Target, bacterial aminodeoxychorismate/anthranilate synthase component II: MNAPSRVLIIDNYDSFTHNLYQQVAVHPVEVEVVRNDVISLDEIKRWRPSHVILSPGPGHPAIAKDFGVCGAVIEQLGPQRMPILGVCLGYQGIIERLGGQVVRAPQVVHGKTAQVDHDGKGLFADLPNPMTAMRYHSLIACMESLPECLDITATMACADGSSLLMAVQHKKWPLFGVQFHPESVGTPAGDQLINNFLAIEAYRVDEASS

Starting design, a 66-residue minibinder: MTAKEQVYEIVRKASKETDEELHFKAFAEIERLYPYLEESDKKLLLEQLQKADNLEEFFKDYYKAI

The predicted pose of the binder on its target:
Amino acid sequence: MNAPSRVLIIDNYDSFTHNLYQQVAVHPVEVEVVRNDVISLDEIKRWRPSHVILSPGPGHPAIAKDFGVCGAVIEQLGPQRMPILGVCLGYQGIIERLGGQVVRAPQVVHGKTAQVDHDGKGLFADLPNPMTAMRYHSLIACMESLPECLDITATMACADGSSLLMAVQHKKWPLFGVQFHPESVGTPAGDQLINNFLAIEAYRVDEASS
Amino acid sequence: MTAKEQVYEIVRKASKETDEELHFKAFAEIERLYPYLEESDKKLLLEQLQKADNLEEFFKDYYKAI
Repeated sequence: MNAPSRVLIIDNYDSFTHNLYQQVAVHPVEVEVVRNDVISLDEIKRWRPSHVILSPGPGHPAIAKDFGVCGAVIEQLGPQRMPILGVCLGYQGIIERLGGQVVRAPQVVHGKTAQVDHDGKGLFADLPNPMTAMRYHSLIACMESLPECLDITATMACADGSSLLMAVQHKKWPLFGVQFHPESVGTPAGDQLINNFLAIEAYRVDEASS
Repeated sequence: MTAKEQVYEIVRKASKETDEELHFKAFAEIERLYPYLEESDKKLLLEQLQKADNLEEFFKDYYKAI
């Protein structure tokens, strides 16, 4: 019988991190929350997480003060196939660190639900399609410059007929990002999305080579 | 105080506020109380949330509804 999953939530100083913690903590896992500027990558490795979640937060992922250790997690643990879920700021950081552009949204969203179309796979397995999701963001990812290593897994329609990127997955690594907030009561299917992420095979030291 | 009473006080205060950071904090607190609300109160909250264009509008409209 395998050891229980150990989920590390890296908090980017977000108002909703406690809700995210509670959402994860209902599973039979060990879960810890640490701020992005009080833990080093070496300390993360010594803690031996099986999964890492990068929280929402204010600011911009390209600004080191705003993102702390999260950049190193994406760049160094991602290629080692650490399961990583980035939420809002964390999602933007995944895209930015892998070569995409994060830009100011044409309209800032301060708490509005949306209908999100998704691929019905991976994180979105067994979720309603479209799904209702809660949004809080002043930044978006530029769909036109999305890195080749990332697949689009969810979008929403804008009033002008264009599409807004809402989720990505790495083509090879268990690295996922969502622009919306699965921890919000405004995202009714959010619990199942988190469950789908935690069901991804746990990261293990003896399975780290590839 | 009950979860319903706590939510009422949060909504009352937030409905008079224009600072978006205070709206985010108020809503996060409501979300932590949400599991302890009665089903009819949960339904009303979600209906108001889905109608609103932002949290400021949500707090003003939800306050009128409760």

The target site spans helical H18, N19 and Q22; strand residues H110 to T113, T132, M134 and Y136; and loop residues S15, F16 and S184 to G186. The binder meets it mainly through helix 2, with help from helices 3 and 4 and the loop between them. All structures and outcomes here are model predictions, untested by experiment.

## Round 1

Binder F24 rests against target H110 and Y136, K25 grazes S15, and L46 touches V185. Binder L55 contacts G111 and Y136 and shares a backbone hydrogen bond with H110. What does F24L+K25Y+L46M+L55F do?

Prediction: The calculation disfavors it, so the starting design remains the current lead. L24 trades target H110 for F16, M46 adds G186, and F55 adds H110 and M134. The wider contact does not explain the setback.

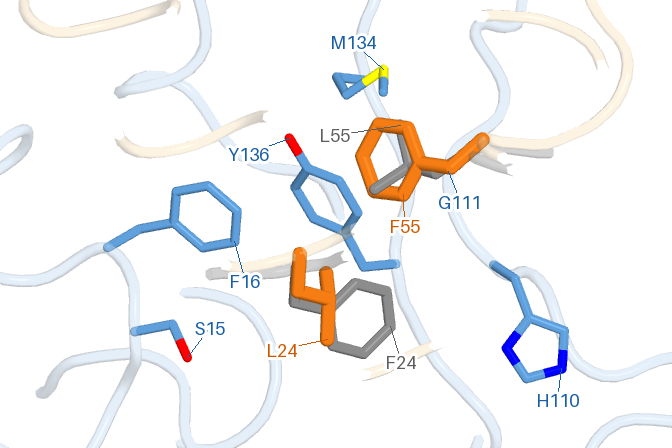
L55F and F24L near target F16, H110, M134 and Y136, with old side chains gray, new ones orange and target residues blue. Each close-up shows one of several predicted models, with close polar atoms joined by dashes; the description keeps to bonds found in a majority of the models.

## Round 2

Binder A28 touches target F16, L46 touches V185, and D53 forms a salt bridge with K112. Binder E31 hydrogen-bonds to N19, S184 and the V185 backbone. How does A28E+E31M+L46F+D53E fare?

Prediction: It is strongly disfavored, with no reliable placement on the target. Methionine cannot reproduce glutamate's hydrogen bonds, one possible cause among four edits.

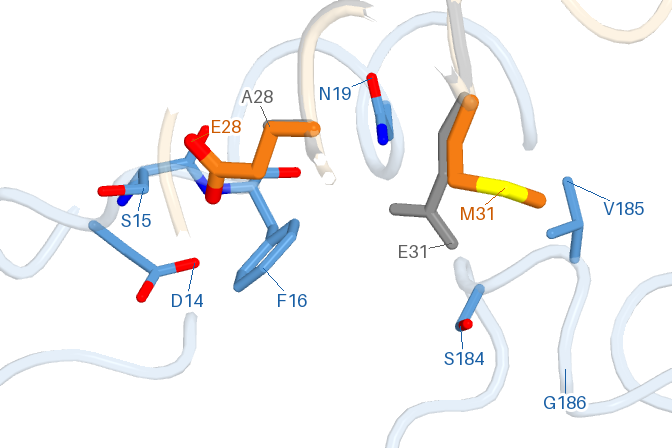
E31M and A28E, overlaid on the earlier pose, near target F16, N19, S184 and V185.

## Round 3

Binder F59, in helix 4, has no lasting contact with the target. What follows from F59L?

Prediction: The edit is favored by the calculation and joins the current lead. L59 also stays off the target, but binder R32 and the A28 backbone gain hydrogen bonds to target N19. The smaller side chain may let the binder's helices settle differently.

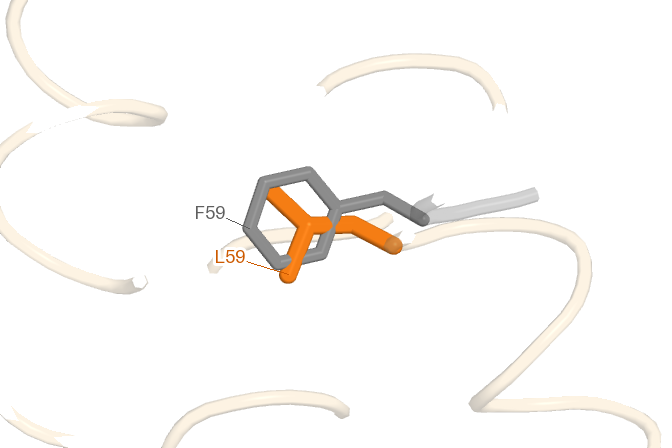
F59L, with no target residue close enough to be drawn.

## Round 4

Binder V7 and E17 lie outside the interface, F27 sits against target F16, M134 and Y136, and L49 meets M134. What about V7I+E17Y+F27Y+L49Y?

Prediction: This set is disfavored. Y27 exchanges target F16 and M134 for G111, and Y49 adds G186. Binder E31 gains a hydrogen bond to Y136, but A28, E31 and R32 all lose theirs to target N19, which may be the greater cost.

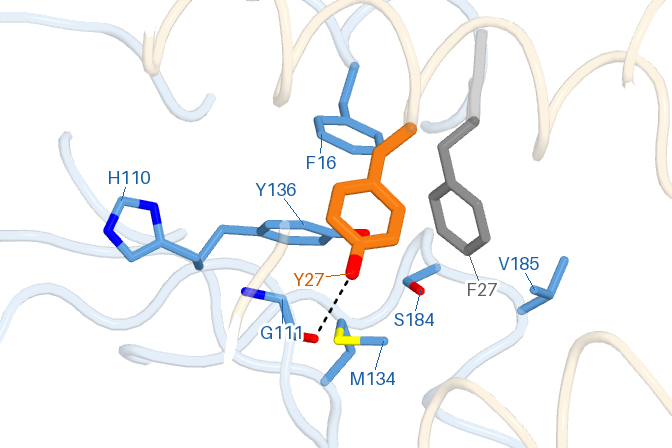
F27Y among target F16, G111, M134 and Y136.

## Round 5

Binder E20 hydrogen-bonds to target H110, while R32 bonds to N19 and leans on H18 and Q22. Binder F27 and L55 both touch Y136. Where does E20L+F27Y+R32D+L55V lead?

Prediction: The calculation strongly disfavors it and finds no convincing complex. Removing a polar side chain, reversing a charge and reshaping two hydrophobic contacts could each contribute.

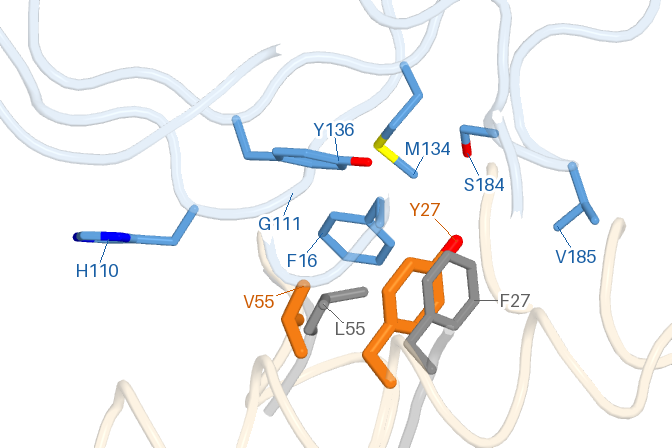
F27Y and L55V near target H110, G111, M134 and Y136.

## Round 6

Binder D19 and E56 make no persistent target contact, E20 bonds to target H110, and F24 now touches F16 and Y136. What comes of D19N+E20D+F24I+E56K?

Prediction: The combination is favored, and all four edits enter the current lead. D20 touches target H110 without the hydrogen bond, and I24 meets F16 and H110. These contacts offer no clear explanation; the binder's reduced negative charge might matter, but no edit can claim the credit.

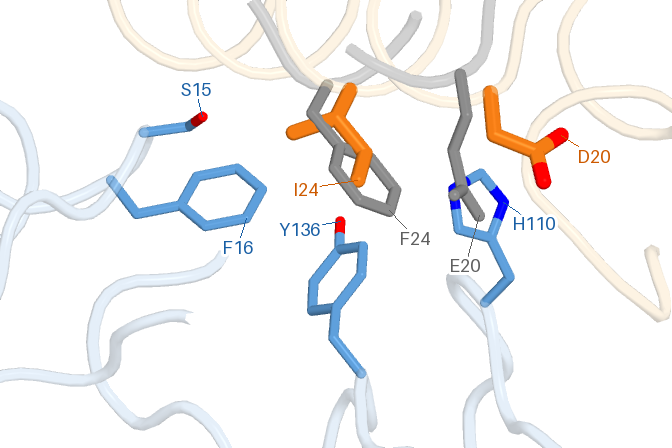
F24I and E20D beside target F16, H110 and Y136.

## Round 7

Binder loop residue D53 pairs with target K112. How does D53V compare?

Prediction: It is heavily disfavored by the calculation. Valine only brushes target G111 and K112, and two hydrogen bonds vanish, binder L55 to H110 and R32 to N19. The salt bridge probably helps position the wider interface.

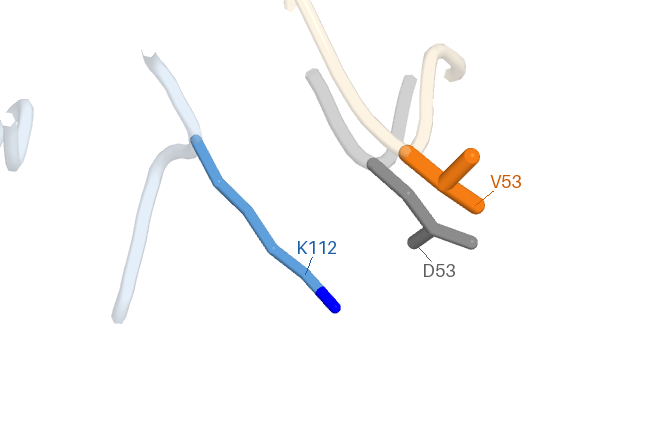
D53V beside target K112.

## Round 8

Binder R32 lies against target H18 and hydrogen-bonds to N19. What happens with R32E?

Prediction: The charge reversal is strongly disfavored. E32 merely skims both target residues, probably because glutamate is shorter and cannot donate a hydrogen bond as arginine does.

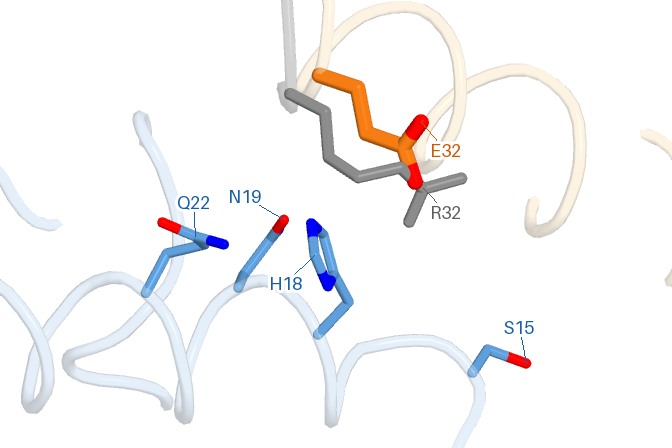
R32E near target H18, N19 and Q22.

## Round 9

Binder F27 contacts target M134 and Y136, A28 meets F16, A52 grazes K112, and L55 adjoins H110, G111 and Y136. What does F27L+A28I+A52E+L55Y bring?

Prediction: The calculation disfavors it by a wide margin, leaving the binder's position uncertain. Three packing residues change size together, which may spoil the fit.

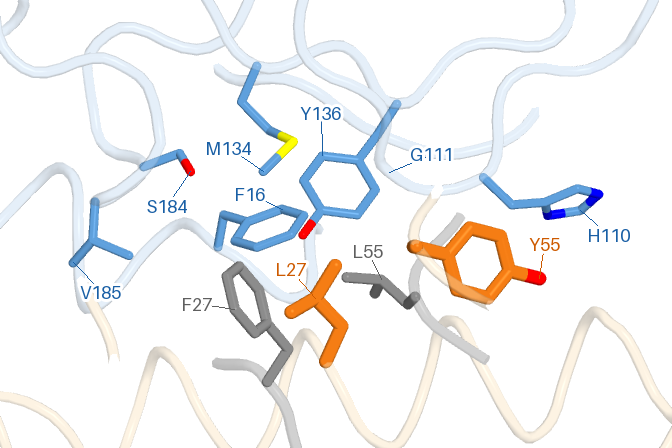
L55Y and F27L near target H110, G111, M134 and Y136.

## Round 10

Binder E31 hydrogen-bonds to target N19, S184 and the V185 backbone. What is the effect of E31L alone?

Prediction: This edit is strongly disfavored. Leucine touches all three target residues and F16, but cannot form glutamate's bonds, and binder R32 loses its bond to N19 too. Hydrophobic contact seems a poor substitute among these polar groups.

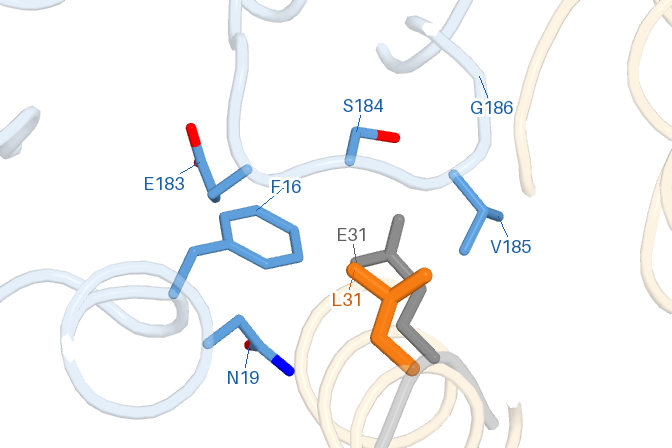
E31L among target F16, N19, S184 and V185.

## Round 11

Binder L45, in helix 3, only just reaches target V185. What does L45K do?

Prediction: It is sharply disfavored, and no dependable pose emerges. So light a contact hardly explains that; leucine may support the binder's own fold, or a charge may sit poorly beside valine.

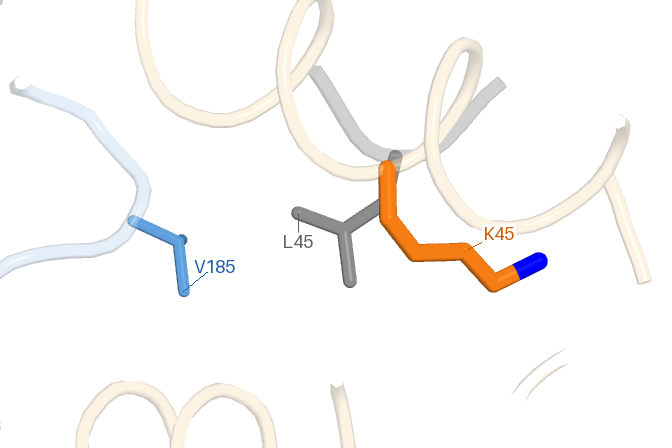
L45K, overlaid on the earlier pose, near target V185.

## Round 12

Binder R32 still touches target H18 and bonds to N19. How does R32H fare?

Prediction: The calculation disfavors it, though less than R32E. Histidine keeps both interactions, perhaps explaining the milder loss, while binder D20 gains a bond to target H110 and Q50 reaches T132. The contacts leave arginine's advantage unexplained; its length or charge may count.

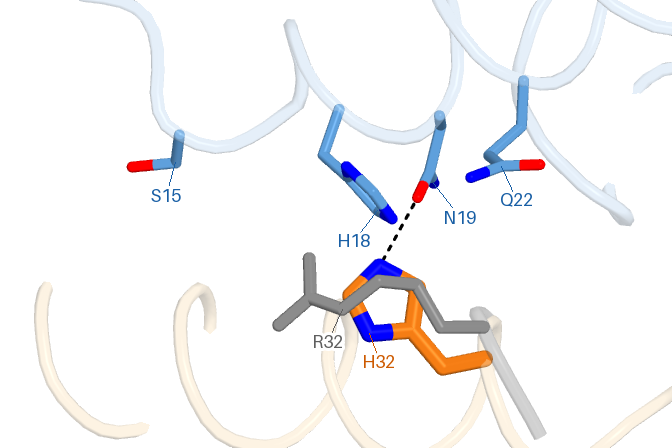
R32H near target H18, N19 and Q22.

## Round 13

Binder I24 sits against target F16 and H110. What changes with I24M?

Prediction: Methionine is favored by the calculation and passes into the current lead. It keeps both contacts and adds target Y136, while binder R32 nestles against N19. A flexible, unbranched chain probably fits better among the three rings.

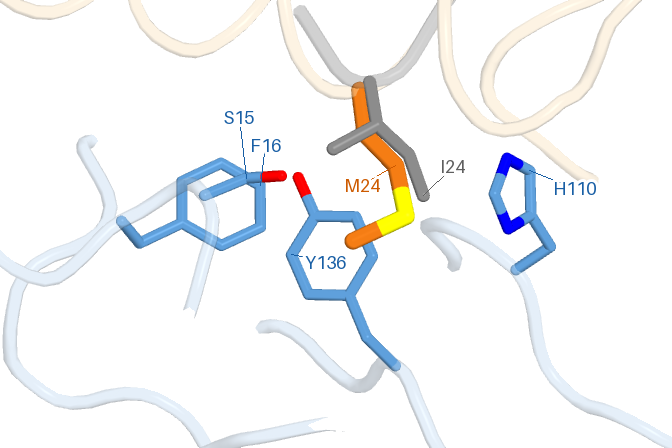
I24M among target F16, H110 and Y136.

## Round 14

Binder E31 bonds to target N19, S184 and V185, Y34 rests on V185, L45 grazes it, and D53 pairs with K112. What results from E31I+Y34R+L45F+D53E?

Prediction: The set is strongly disfavored and yields no trustworthy pose. Given E31L, losing the glutamate is a likely contributor, though the other edits may share the blame.

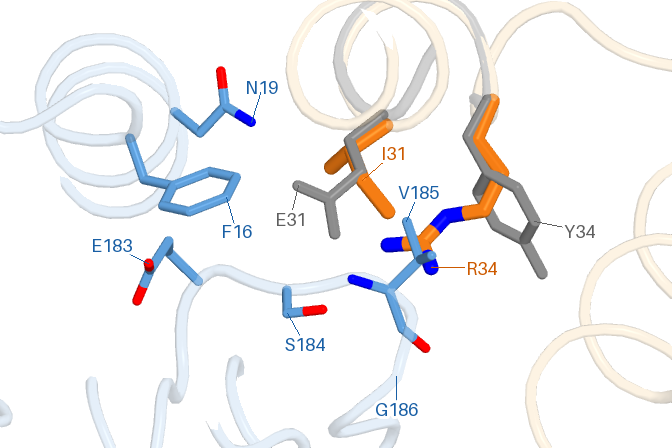
E31I and Y34R, overlaid on the earlier pose, near target N19, S184 and V185.

## Round 15

Binder A28 touches target F16, and its backbone hydrogen-bonds to N19. What about A28I by itself?

Prediction: The calculation strongly disfavors it. Isoleucine keeps target F16 and reaches S15, but the backbone bond disappears and binder R32 no longer lies snugly against N19 and Q22. Extra bulk probably holds helix 2 away.

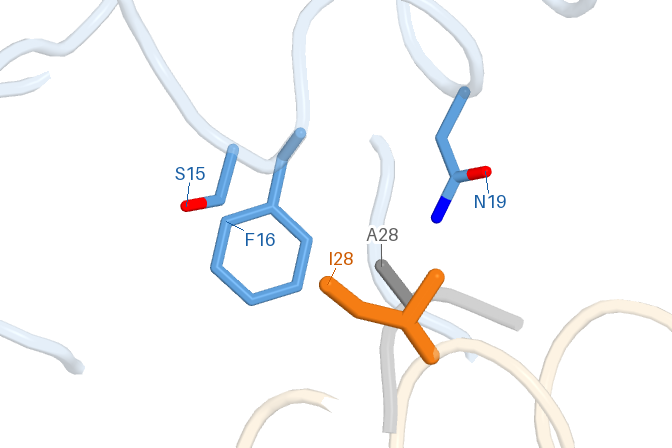
A28I beside target S15, F16 and N19.

## What this target wants

The best design, from round 13, carries D19N+E20D+F24M+E56K+F59L. The calculation strongly favors it over the start and models its interface with confidence.

Final design: MTAKEQVYEIVRKASKETNDELHMKAFAEIERLYPYLEESDKKLLLEQLQKADNLKEFLKDYYKAI

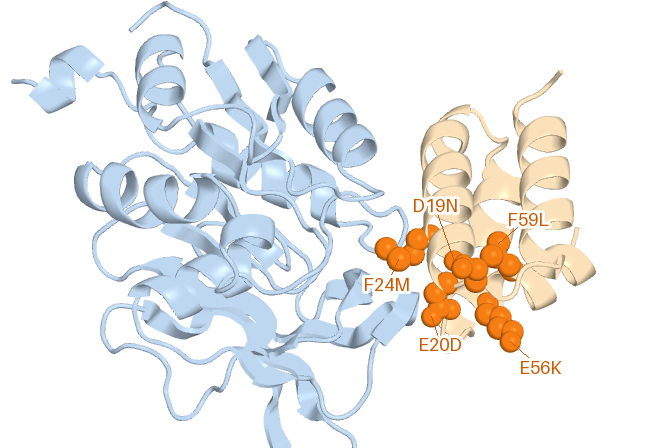
The final complex, with the target pale blue, the binder pale orange and side chains that differ from the start as orange spheres.

The predictions favor polar anchors on the binder: glutamate at 31 for target N19, S184 and V185, arginine at 32 for H18, N19 and Q22, and aspartate at 53 for K112. They also favor a small alanine at 28 beside target F16, flexible methionine at 24 among F16, H110 and Y136, and leucine at 45 and 59, despite little or no target contact there.

Other contacts are retained but never varied alone. Binder F27 and L49 cover target M134, Y34 and L46 cover V185, and D20 and L55 make backbone hydrogen bonds with H110.

The predictions argue against hydrophobic replacements at binder positions 31 and 53, a negative charge at 32, bulk at 28 and lysine at 45. Extra contact does not appear to repay the loss of a polar anchor.